Q: A phenylalanine sits on a strand of this target, a LytTR family transcriptional regulator from Bacteroidota, at the site chosen for a nanobody binder.

The target sequence is: MLADILYIVGLKDYVVIHTQQQKLITAMNLKTIHQKIDLDTFLRVSKSYIVNTNPITSFDNHTVYINENNIPMGEVYRNDFIAKYSDGILNL

The starting nanobody is: QVQLQESGGGLVQPGGSLRLSCAASGLSISRADLSWYRQAPGKERELVATTKYIGDSTQYADSVKGRFTISRDNAKNTVSLQMNSLKPEDTAVYYCNLLRGTGERYYVYWGQGTQVTVSS

Backbone model:
């Protein structure tokens, strides 16, 4: 189930969980669902987005790409993403 | 298309050795950063070793330092992981990972994995 998740979008009182098959909506905020998942493979990349790092296909300084999904990466979150996602890949 | 194929996994007794190999096709590894990851049952995928194409630098997870050695062979387009003094804790599926920058974008490729089982 968690392996099917691509990314999670936070809205005021809800999050939308994007999976390979469908979208799931649940009443909680982004911080809460991040804590409930409690996996290092899920990283917050902006105020509104958490990504599953396993299906990432590419990234640049502003965007994480999961296949055709373009996930915006906030400036404040960029250094943490680079460090955590690529502890060995980018050698930052 | 870019493909990574791992080989060399198997069943080995504690204290034994295995050598994993990852053959790349569709892309030259000479300008790529290469890594081995592993995923044990019920655990998240974790970085084991990495080798950068710039600076000949390598990095290892603390749990494998002194026992594992990553090496690349650009002519054969392969990256290898020599695993010595194996422990039951090393039991996992091992994945080859390739990261290459082109322009301002970094592309990520994964192999399908090879099983390593350390058991008496």
């Amino acid at each position: 189930m968690l392996a099917d998740i691509l990314y999670i979008v936070g809205l005021k009182d809800y999050v939308v969980i994007h999976t390979q098959q469908q979208k799931l909506i649940t009443a909680m905020n982004l911080k809460t669902i991040h804590q409930k998942i409690d996996l290092d493979t899920f990283l917050r990349v902006s105020k509104s987005y958490i990504v599953n790092t396993n299906p990432i296909t590419s990234f640049d300084n502003h965007t994480v790409y999961i296949n055709e999904n373009n996930i915006p990466m906030g400036e404040v979150y960029r250094n943490d993403f680079i460090a955590k996602y690529s502890d060995g890949i980018l050698n930052l | 298309q870019v493909q990574l194929q791992e080989s060399g996994g198997g069943l080995v007794q504690p204290g034994g050795s295995l050598r994993l190999s990852c053959a790349a096709s569709g892309l030259s590894i000479s300008r790529a950063d290469l890594s081995w990851y592993r995923q044990a049952p019920g655990k998240e995928r974790e970085l084991v070793a990495t080798t950068k194409y710039i600076g000949d630098s390598t990095q290892y997870a603390d749990s494998v330092k002194g026992r594992f050695t990553i090496s690349r062979d650009n002519a054969k387009n392969t990256v290898s992981l020599q695993m010595n003094s194996l422990k039951p804790e090393d039991t996992a599926v091992y994945y080859c990972n390739l990261l290459r920058g082109t322009g301002e974008r970094y592309y990520v490729y994964w192999g399908q994995g090879t099983q390593v089982t350390v058991s008496s």

How do they meet?

A: Every structure and outcome here is computed, not measured. The binder's CDR3 loop lies along that strand, with Tyr106 and Val108 making backbone hydrogen bonds to target Phe59 and Thr57, respectively. In the binder's framework, Glu44 meets target Leu39 and Thr41.

Q: In CDR2, Thr50 grazes target Ile89, and in CDR3, Tyr107 rests on target Ser58. What's the binding outcome of T50Y+Y107H?

A: No meaningful shift is predicted, so the start remains the running best. Tyr50 meets target Asp87, and His107 keeps the Ser58 contact. The binder moves, its Arg45 hydrogen-bonding to target Asn54 and its Lys52 forming a salt bridge with target Asp87, apparently without net benefit.

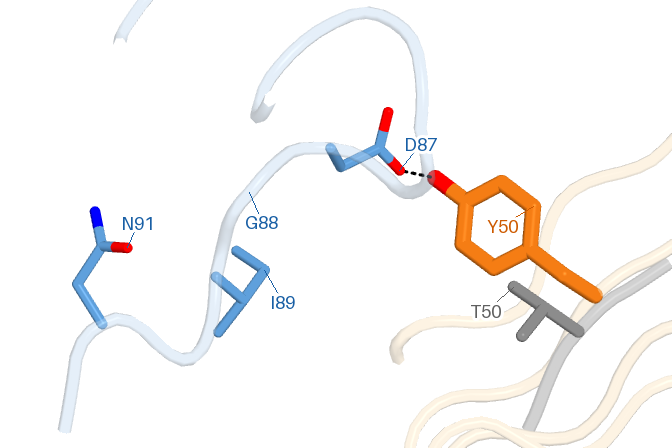
T50Y near target Asp87 and Ile89, with the old side chain gray, the new one orange and target residues blue. Only one of the repeated predictions is pictured each time, with dashes for its possible hydrogen bonds; a bond that most other predictions lack is treated as absent in the text.

Q: Asp33 in CDR1 brushes target Leu90, while Leu99 in CDR3 lies against target Phe59 and Leu90. Would D33R+L99S be a stronger or a weaker candidate?

A: Weaker, the predictions suggest. In a shifted pose, Arg33 hydrogen-bonds to the backbone of target Ser86 and contacts Asp87 and Ile89, but Ser99 only skims target Ile89. Losing leucine's hydrophobic packing may cost more than the arginine returns.

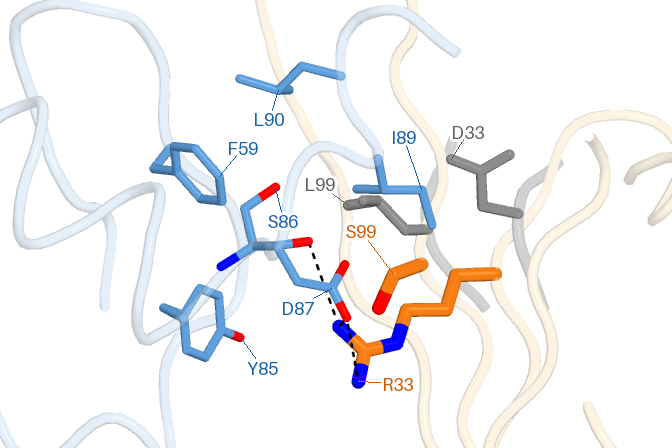
D33R+L99S with target Phe59, Ser86, Asp87, Ile89 and Leu90.

Q: Binder Arg105 hydrogen-bonds to target Ser58 and leans on target Tyr65, and the following tyrosines cover target Phe59 and Ser58. True or false: R105I+Y106D+Y107D would favor binding.

A: False; predicted binding is far worse, and no reliable pose emerges. Aspartates offer little packing surface and make poor strand residues, so they may undermine the pairing, though the lost arginine could also matter.

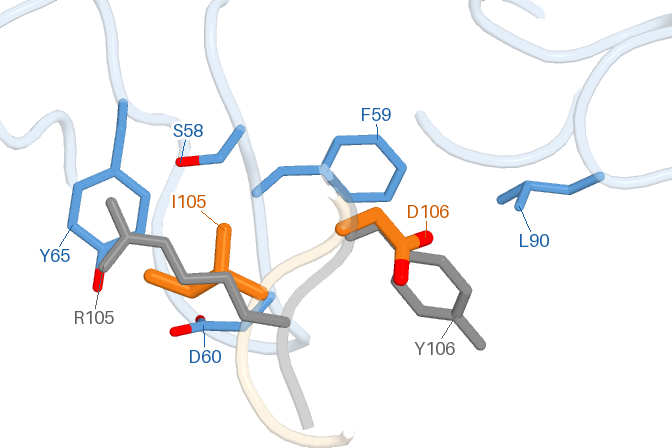
R105I+Y106D laid onto the earlier pose, beside target Ser58, Phe59, Asp60 and Tyr65.

Q: In CDR3, Glu104 hardly reaches target Phe59 and Asp60, while Tyr106 pairs with and packs against Phe59. How would binding shift with E104G+Y106V?

A: It is predicted to strengthen, making this the running best. Val106 keeps both interactions with target Phe59, Gly104 grazes target Asp60, and Val108 gains packing against target Ile56. Valine suits a strand, and removing glutamate may ease repulsion from Asp60, but neither edit is isolated.

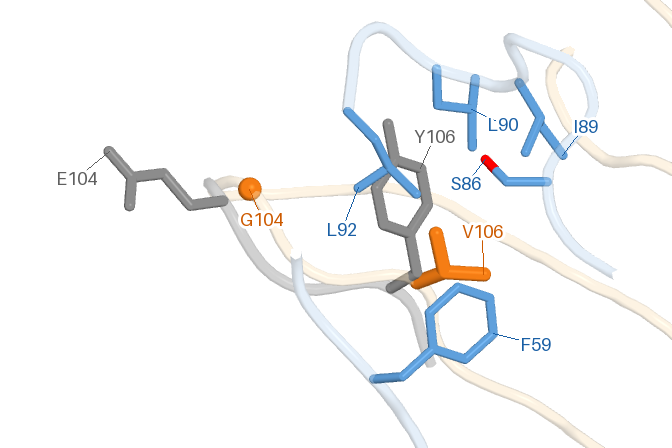
E104G+Y106V with target Phe59, Ile89 and Leu90.

Q: Binder Arg105 now lies against target Ser58, Asp60 and Tyr65, and Tyr107 against Ser58, while Tyr53 in CDR2 has no steady partner. Does Y53N+R105Y+Y107K tighten or loosen the modelled complex?

A: It loosens it greatly, leaving no dependable pose to inspect. One possibility is that tyrosine cannot replace arginine's positive charge beside target Asp60.

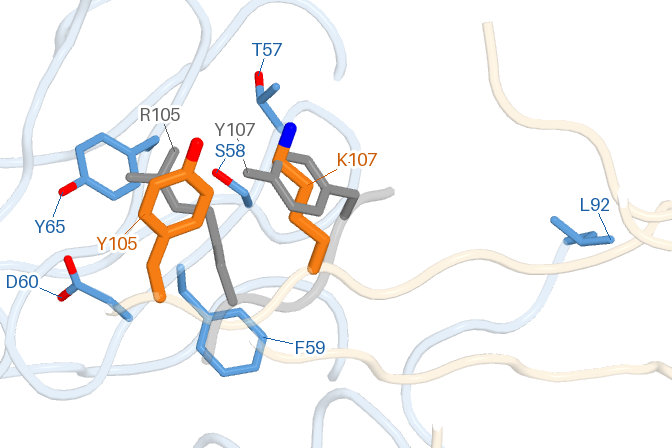
R105Y+Y107K with target Ser58, Asp60 and Tyr65.

Q: Arg31 in CDR1 makes no lasting contact, unlike binder Arg105 on the target strand. Would R31P+R105P bind better or worse than the running best?

A: Far worse in the prediction, with the binder's placement uncertain. Proline restricts the backbone as well as removing the charge, so it could distort either loop, including the approach to the paired strand.

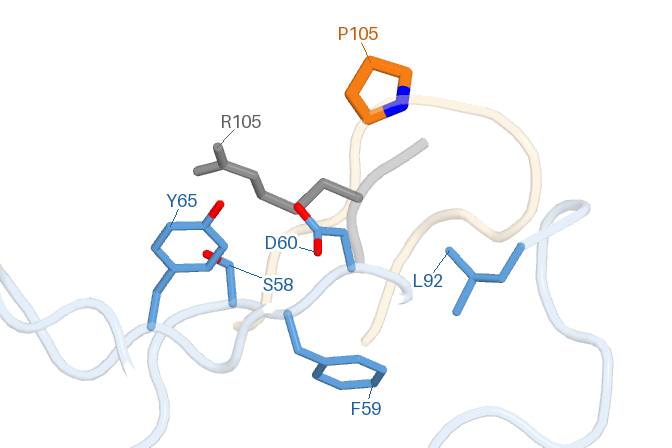
R105P laid onto the earlier pose, near target Ser58, Asp60 and Tyr65.

Q: Ile54 in CDR2 skims target Gly88, and binder Tyr107 sits on target Ser58. True or false: I54E+Y107K would favor binding.

A: False; it is expected to disfavor binding. Both new residues keep those contacts, but binder Arg105 loses its packing against target Ser58 and Asp60 and hydrogen-bonds to Tyr65. That rearrangement may be the cost, or Glu54 may sit poorly near target Asp87.

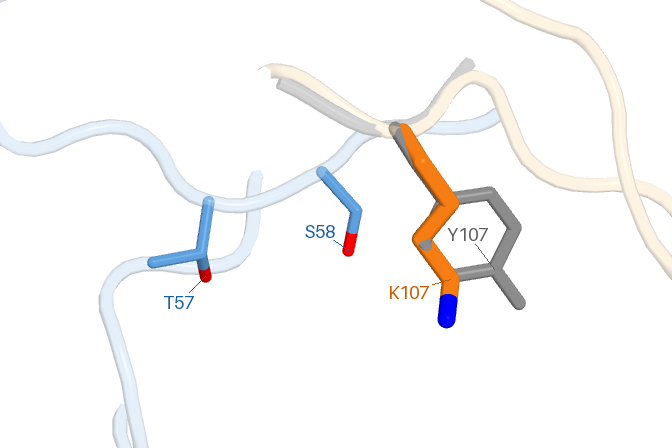
Y107K beside target Thr57 and Ser58.

Q: Binder Gly104 just reaches target Asp60, and Arg105 spans target Ser58, Asp60 and Tyr65. How would binding shift with G104L+R105H?

A: It would likely weaken sharply, by the model's account. Leu104 only brushes target Phe59, Asp60 and Asn61. His105 keeps target Ser58 and Tyr65 but loses Asp60, perhaps because it is shorter and mostly uncharged. The loop may also miss glycine's flexibility.

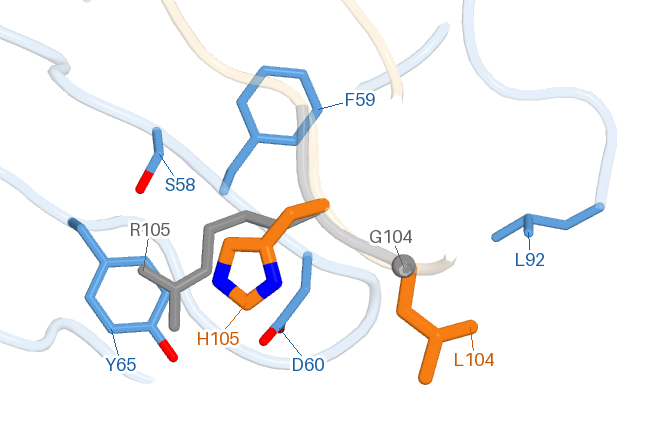
G104L+R105H with target Ser58, Phe59, Asp60 and Tyr65.

Q: Y53M+R105K replaces the binder's unengaged Tyr53 and keeps a positive charge where Arg105 meets the target strand. Does the modelled complex tighten or loosen?

A: It loosens substantially. The pose shifts, Met53 lands on target Tyr65, Lys105 merely grazes target Tyr85, and Val108 loses target Ile56. Charge alone may be insufficient without arginine's flat guanidinium group, although the methionine could also drive the move.

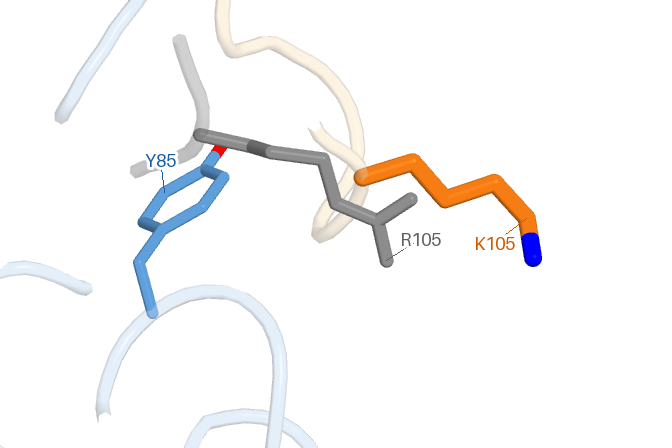
R105K near target Tyr85, with the old binder laid onto the new pose.

Q: In CDR3, Leu99 now lightly touches target Tyr85, Ile89 and Leu90, Gly101 has no regular partner, and Arg105 holds its strand contacts. Would L99Q+G101E+R105E bind better or worse?

A: Worse than the running best, as computed. The binder adopts a different pose, with Gln99 on target Leu90, Glu101 unengaged, and Glu105 hydrogen-bonded to target Asn61. Repulsion from target Asp60 plausibly pushes Glu105 out of the arginine's place.

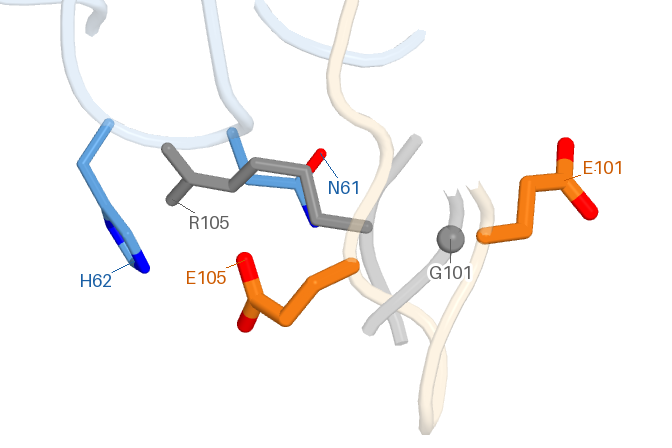
G101E+R105E near target Asn61 and His62, with the old binder laid onto the new pose.

Q: Binder Val108 pairs with target Thr57 and contacts Ile56, while Gly104 borders target Asp60 and Tyr107 covers target Ser58. True or false: G104D+Y107V+V108P would favor binding.

A: False; predicted binding falls steeply, and the model settles on no clear arrangement. Proline lacks the amide hydrogen used in strand pairing, a likely problem here. Asp104 also restores negative charge near target Asp60.

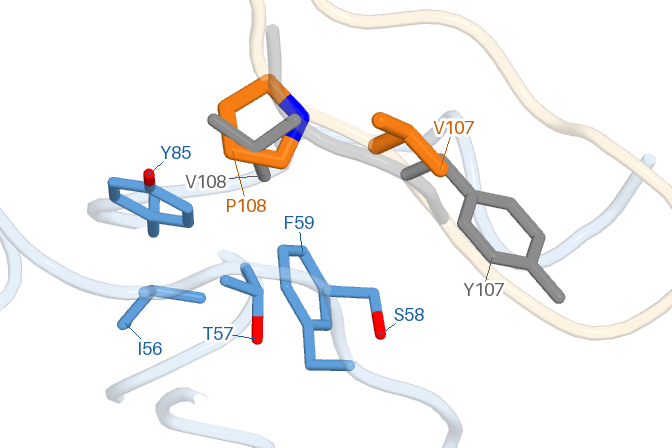
Y107V+V108P with target Ile56, Thr57, Ser58 and Tyr85.

Q: Arg100 in CDR3 has no stable contact, whereas Arg105 and Tyr107 share target Ser58. How would binding shift with R100Y+R105G+Y107F?

A: It is predicted to weaken greatly, with no trustworthy pose. Phenylalanine preserves the ring at 107, while glycine removes the whole side chain at 105, making that edit the likelier cause.

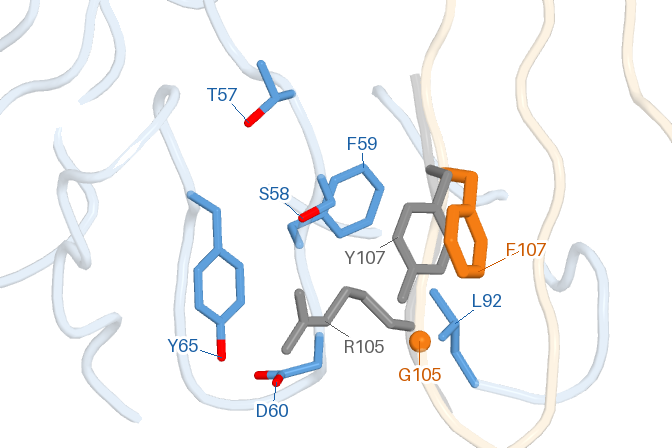
R105G+Y107F laid onto the earlier pose, near target Ser58, Asp60 and Tyr65.

Q: Lys52 in CDR2 forms a salt bridge with target Asp87, and binder Gly101 is unengaged. Does K52I+G101L tighten or loosen the modelled complex?

A: Neither, so the running best stands. As the pose shifts, binder Ile52 and Thr50 meet target Ile89, Leu101 meets target Leu92, Leu47 meets target Asp87, and Val108 meets target Tyr85. This packing may compensate for the lost salt bridge.

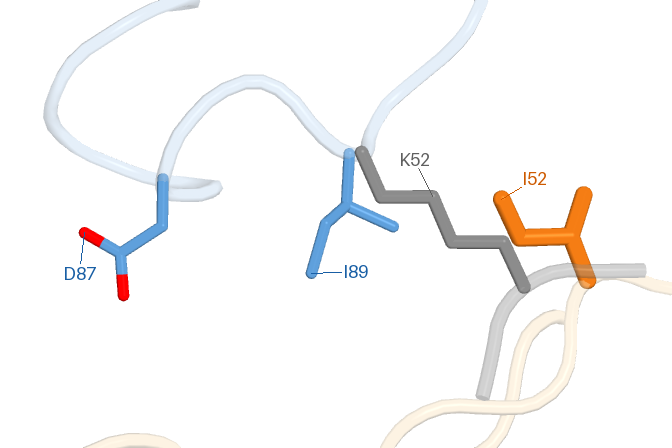
K52I beside target Asp87 and Ile89.

Q: In CDR2, Tyr53 lacks a steady partner and Ile54 only grazes target Gly88. Would Y53T+I54M bind better or worse?

A: About the same in the prediction, and the edits are not kept. Neither new residue makes a lasting contact, which suggests these side chains contribute little in this pose.

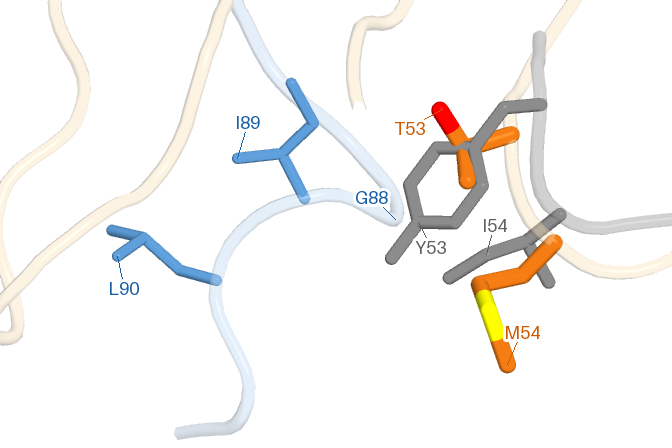
Y53T+I54M with target Gly88, Ile89 and Leu90.

Q: Binder Val106 and Val108 pair with target Phe59 and Thr57, while Arg100 remains unengaged. What's the binding outcome of R100I+V106Y+V108I?

A: No meaningful predicted shift, leaving the running best unchanged. Both backbone pairings survive, and Ile100 finds no partner. Tyr106 adds target Ile89 and Leu90, and Ile108 adds target Phe59 and Tyr85. The pairing may matter more than extra bulk.

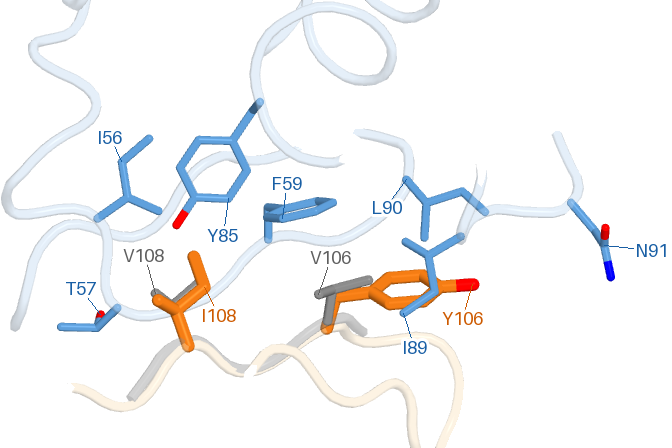
V106Y+V108I with target Thr57, Phe59, Tyr85, Ile89 and Leu90.

Q: Binder Asp33 now rests on target Ile89, and Val108 on target Ile56 and Thr57. Would D33V+V108M be a stronger or a weaker candidate?

A: Weaker, it seems from the model. Val33 keeps target Ile89, and Met108 keeps the backbone bond but packs against target Phe59 and Tyr85 instead. The binder shifts, Val106 gaining target Ile89 and Arg105 losing target Asp60. Flexible methionine may brace the strand less well than a beta-branched residue.

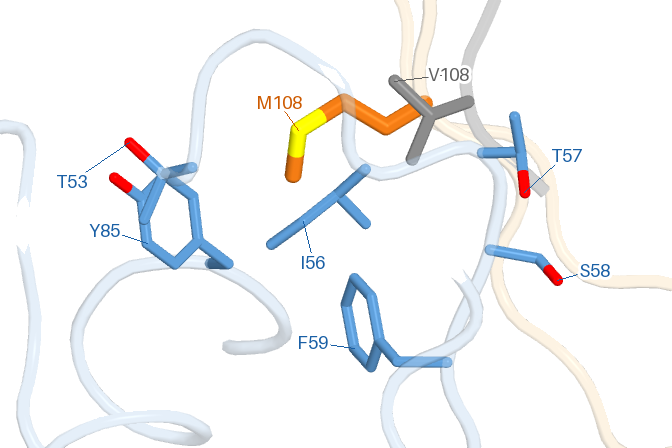
V108M with target Ile56, Thr57, Phe59 and Tyr85.

Q: Binder Leu99 only brushes target Tyr85, Ile89 and Leu90, and Arg100 and Gly101 have no steady contacts. True or false: L99M+R100I+G101D would favor binding.

A: True, as predicted, and it becomes the running best. The pose shifts and Met99 settles against target Tyr85, while Ile100 and Asp101 stay unengaged. Methionine's reach and polarizable sulfur may suit that aromatic ring, though its neighbors could help by reshaping the loop.

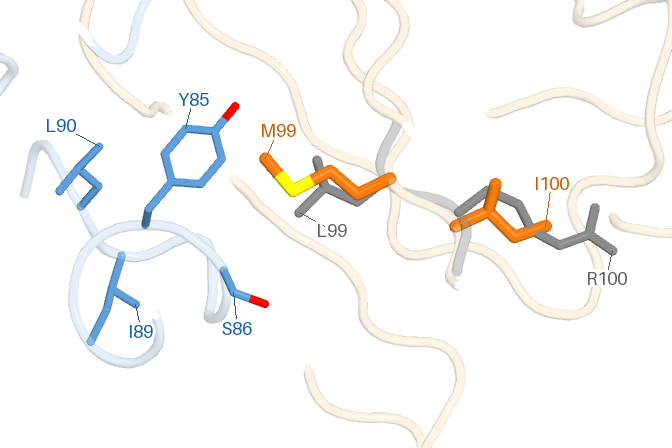
L99M+R100I with target Tyr85, Ser86, Ile89 and Leu90.

Q: Which design is best overall?

A: The one carrying L99M+R100I+G101D+E104G+Y106V, which is predicted to bind far better than the start, with a confidently modelled interface.

Its sequence is: QVQLQESGGGLVQPGGSLRLSCAASGLSISRADLSWYRQAPGKERELVATTKYIGDSTQYADSVKGRFTISRDNAKNTVSLQMNSLKPEDTAVYYCNLMIDTGGRVYVYWGQGTQVTVSS

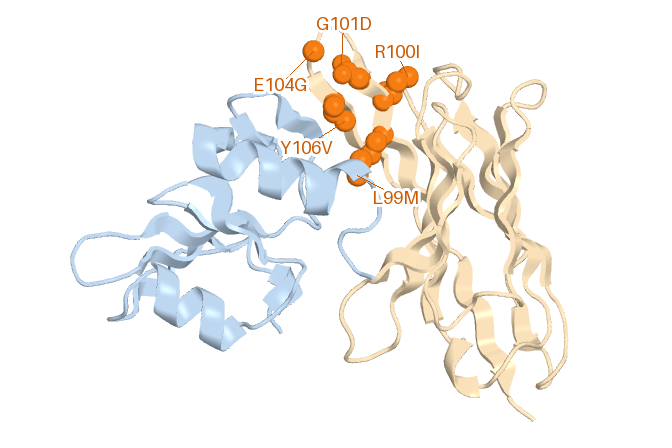
The final complex, with the target pale blue, the binder pale orange and side chains that differ from the start as orange spheres.

Q: What does this target want from a binder?

A: The predictions favor a CDR3 that pairs with the target strand, position 106 with target Phe59 and 108 with target Thr57. Valine suits both, and tyrosine at 106 with isoleucine at 108 is tolerated. They favor arginine at 105, across target Ser58, Asp60 and Tyr65. Every variant replacing it fares worse, though always alongside other edits. A ring at 107, tyrosine or histidine, appears to suit target Ser58.

Around that core, the favored design has glycine at 104 and methionine at 99 against target Tyr85, neither tested alone. Framework Glu44 meets target Leu39, and framework Leu47 covers target Gly88 and Ile89. Binder Lys52 bridges to target Asp87, although hydrophobic packing seems able to substitute.

The predictions disfavor combinations that put proline or acidic residues in the binder's 105 to 108 stretch, polar residues at 99, or methionine at 108.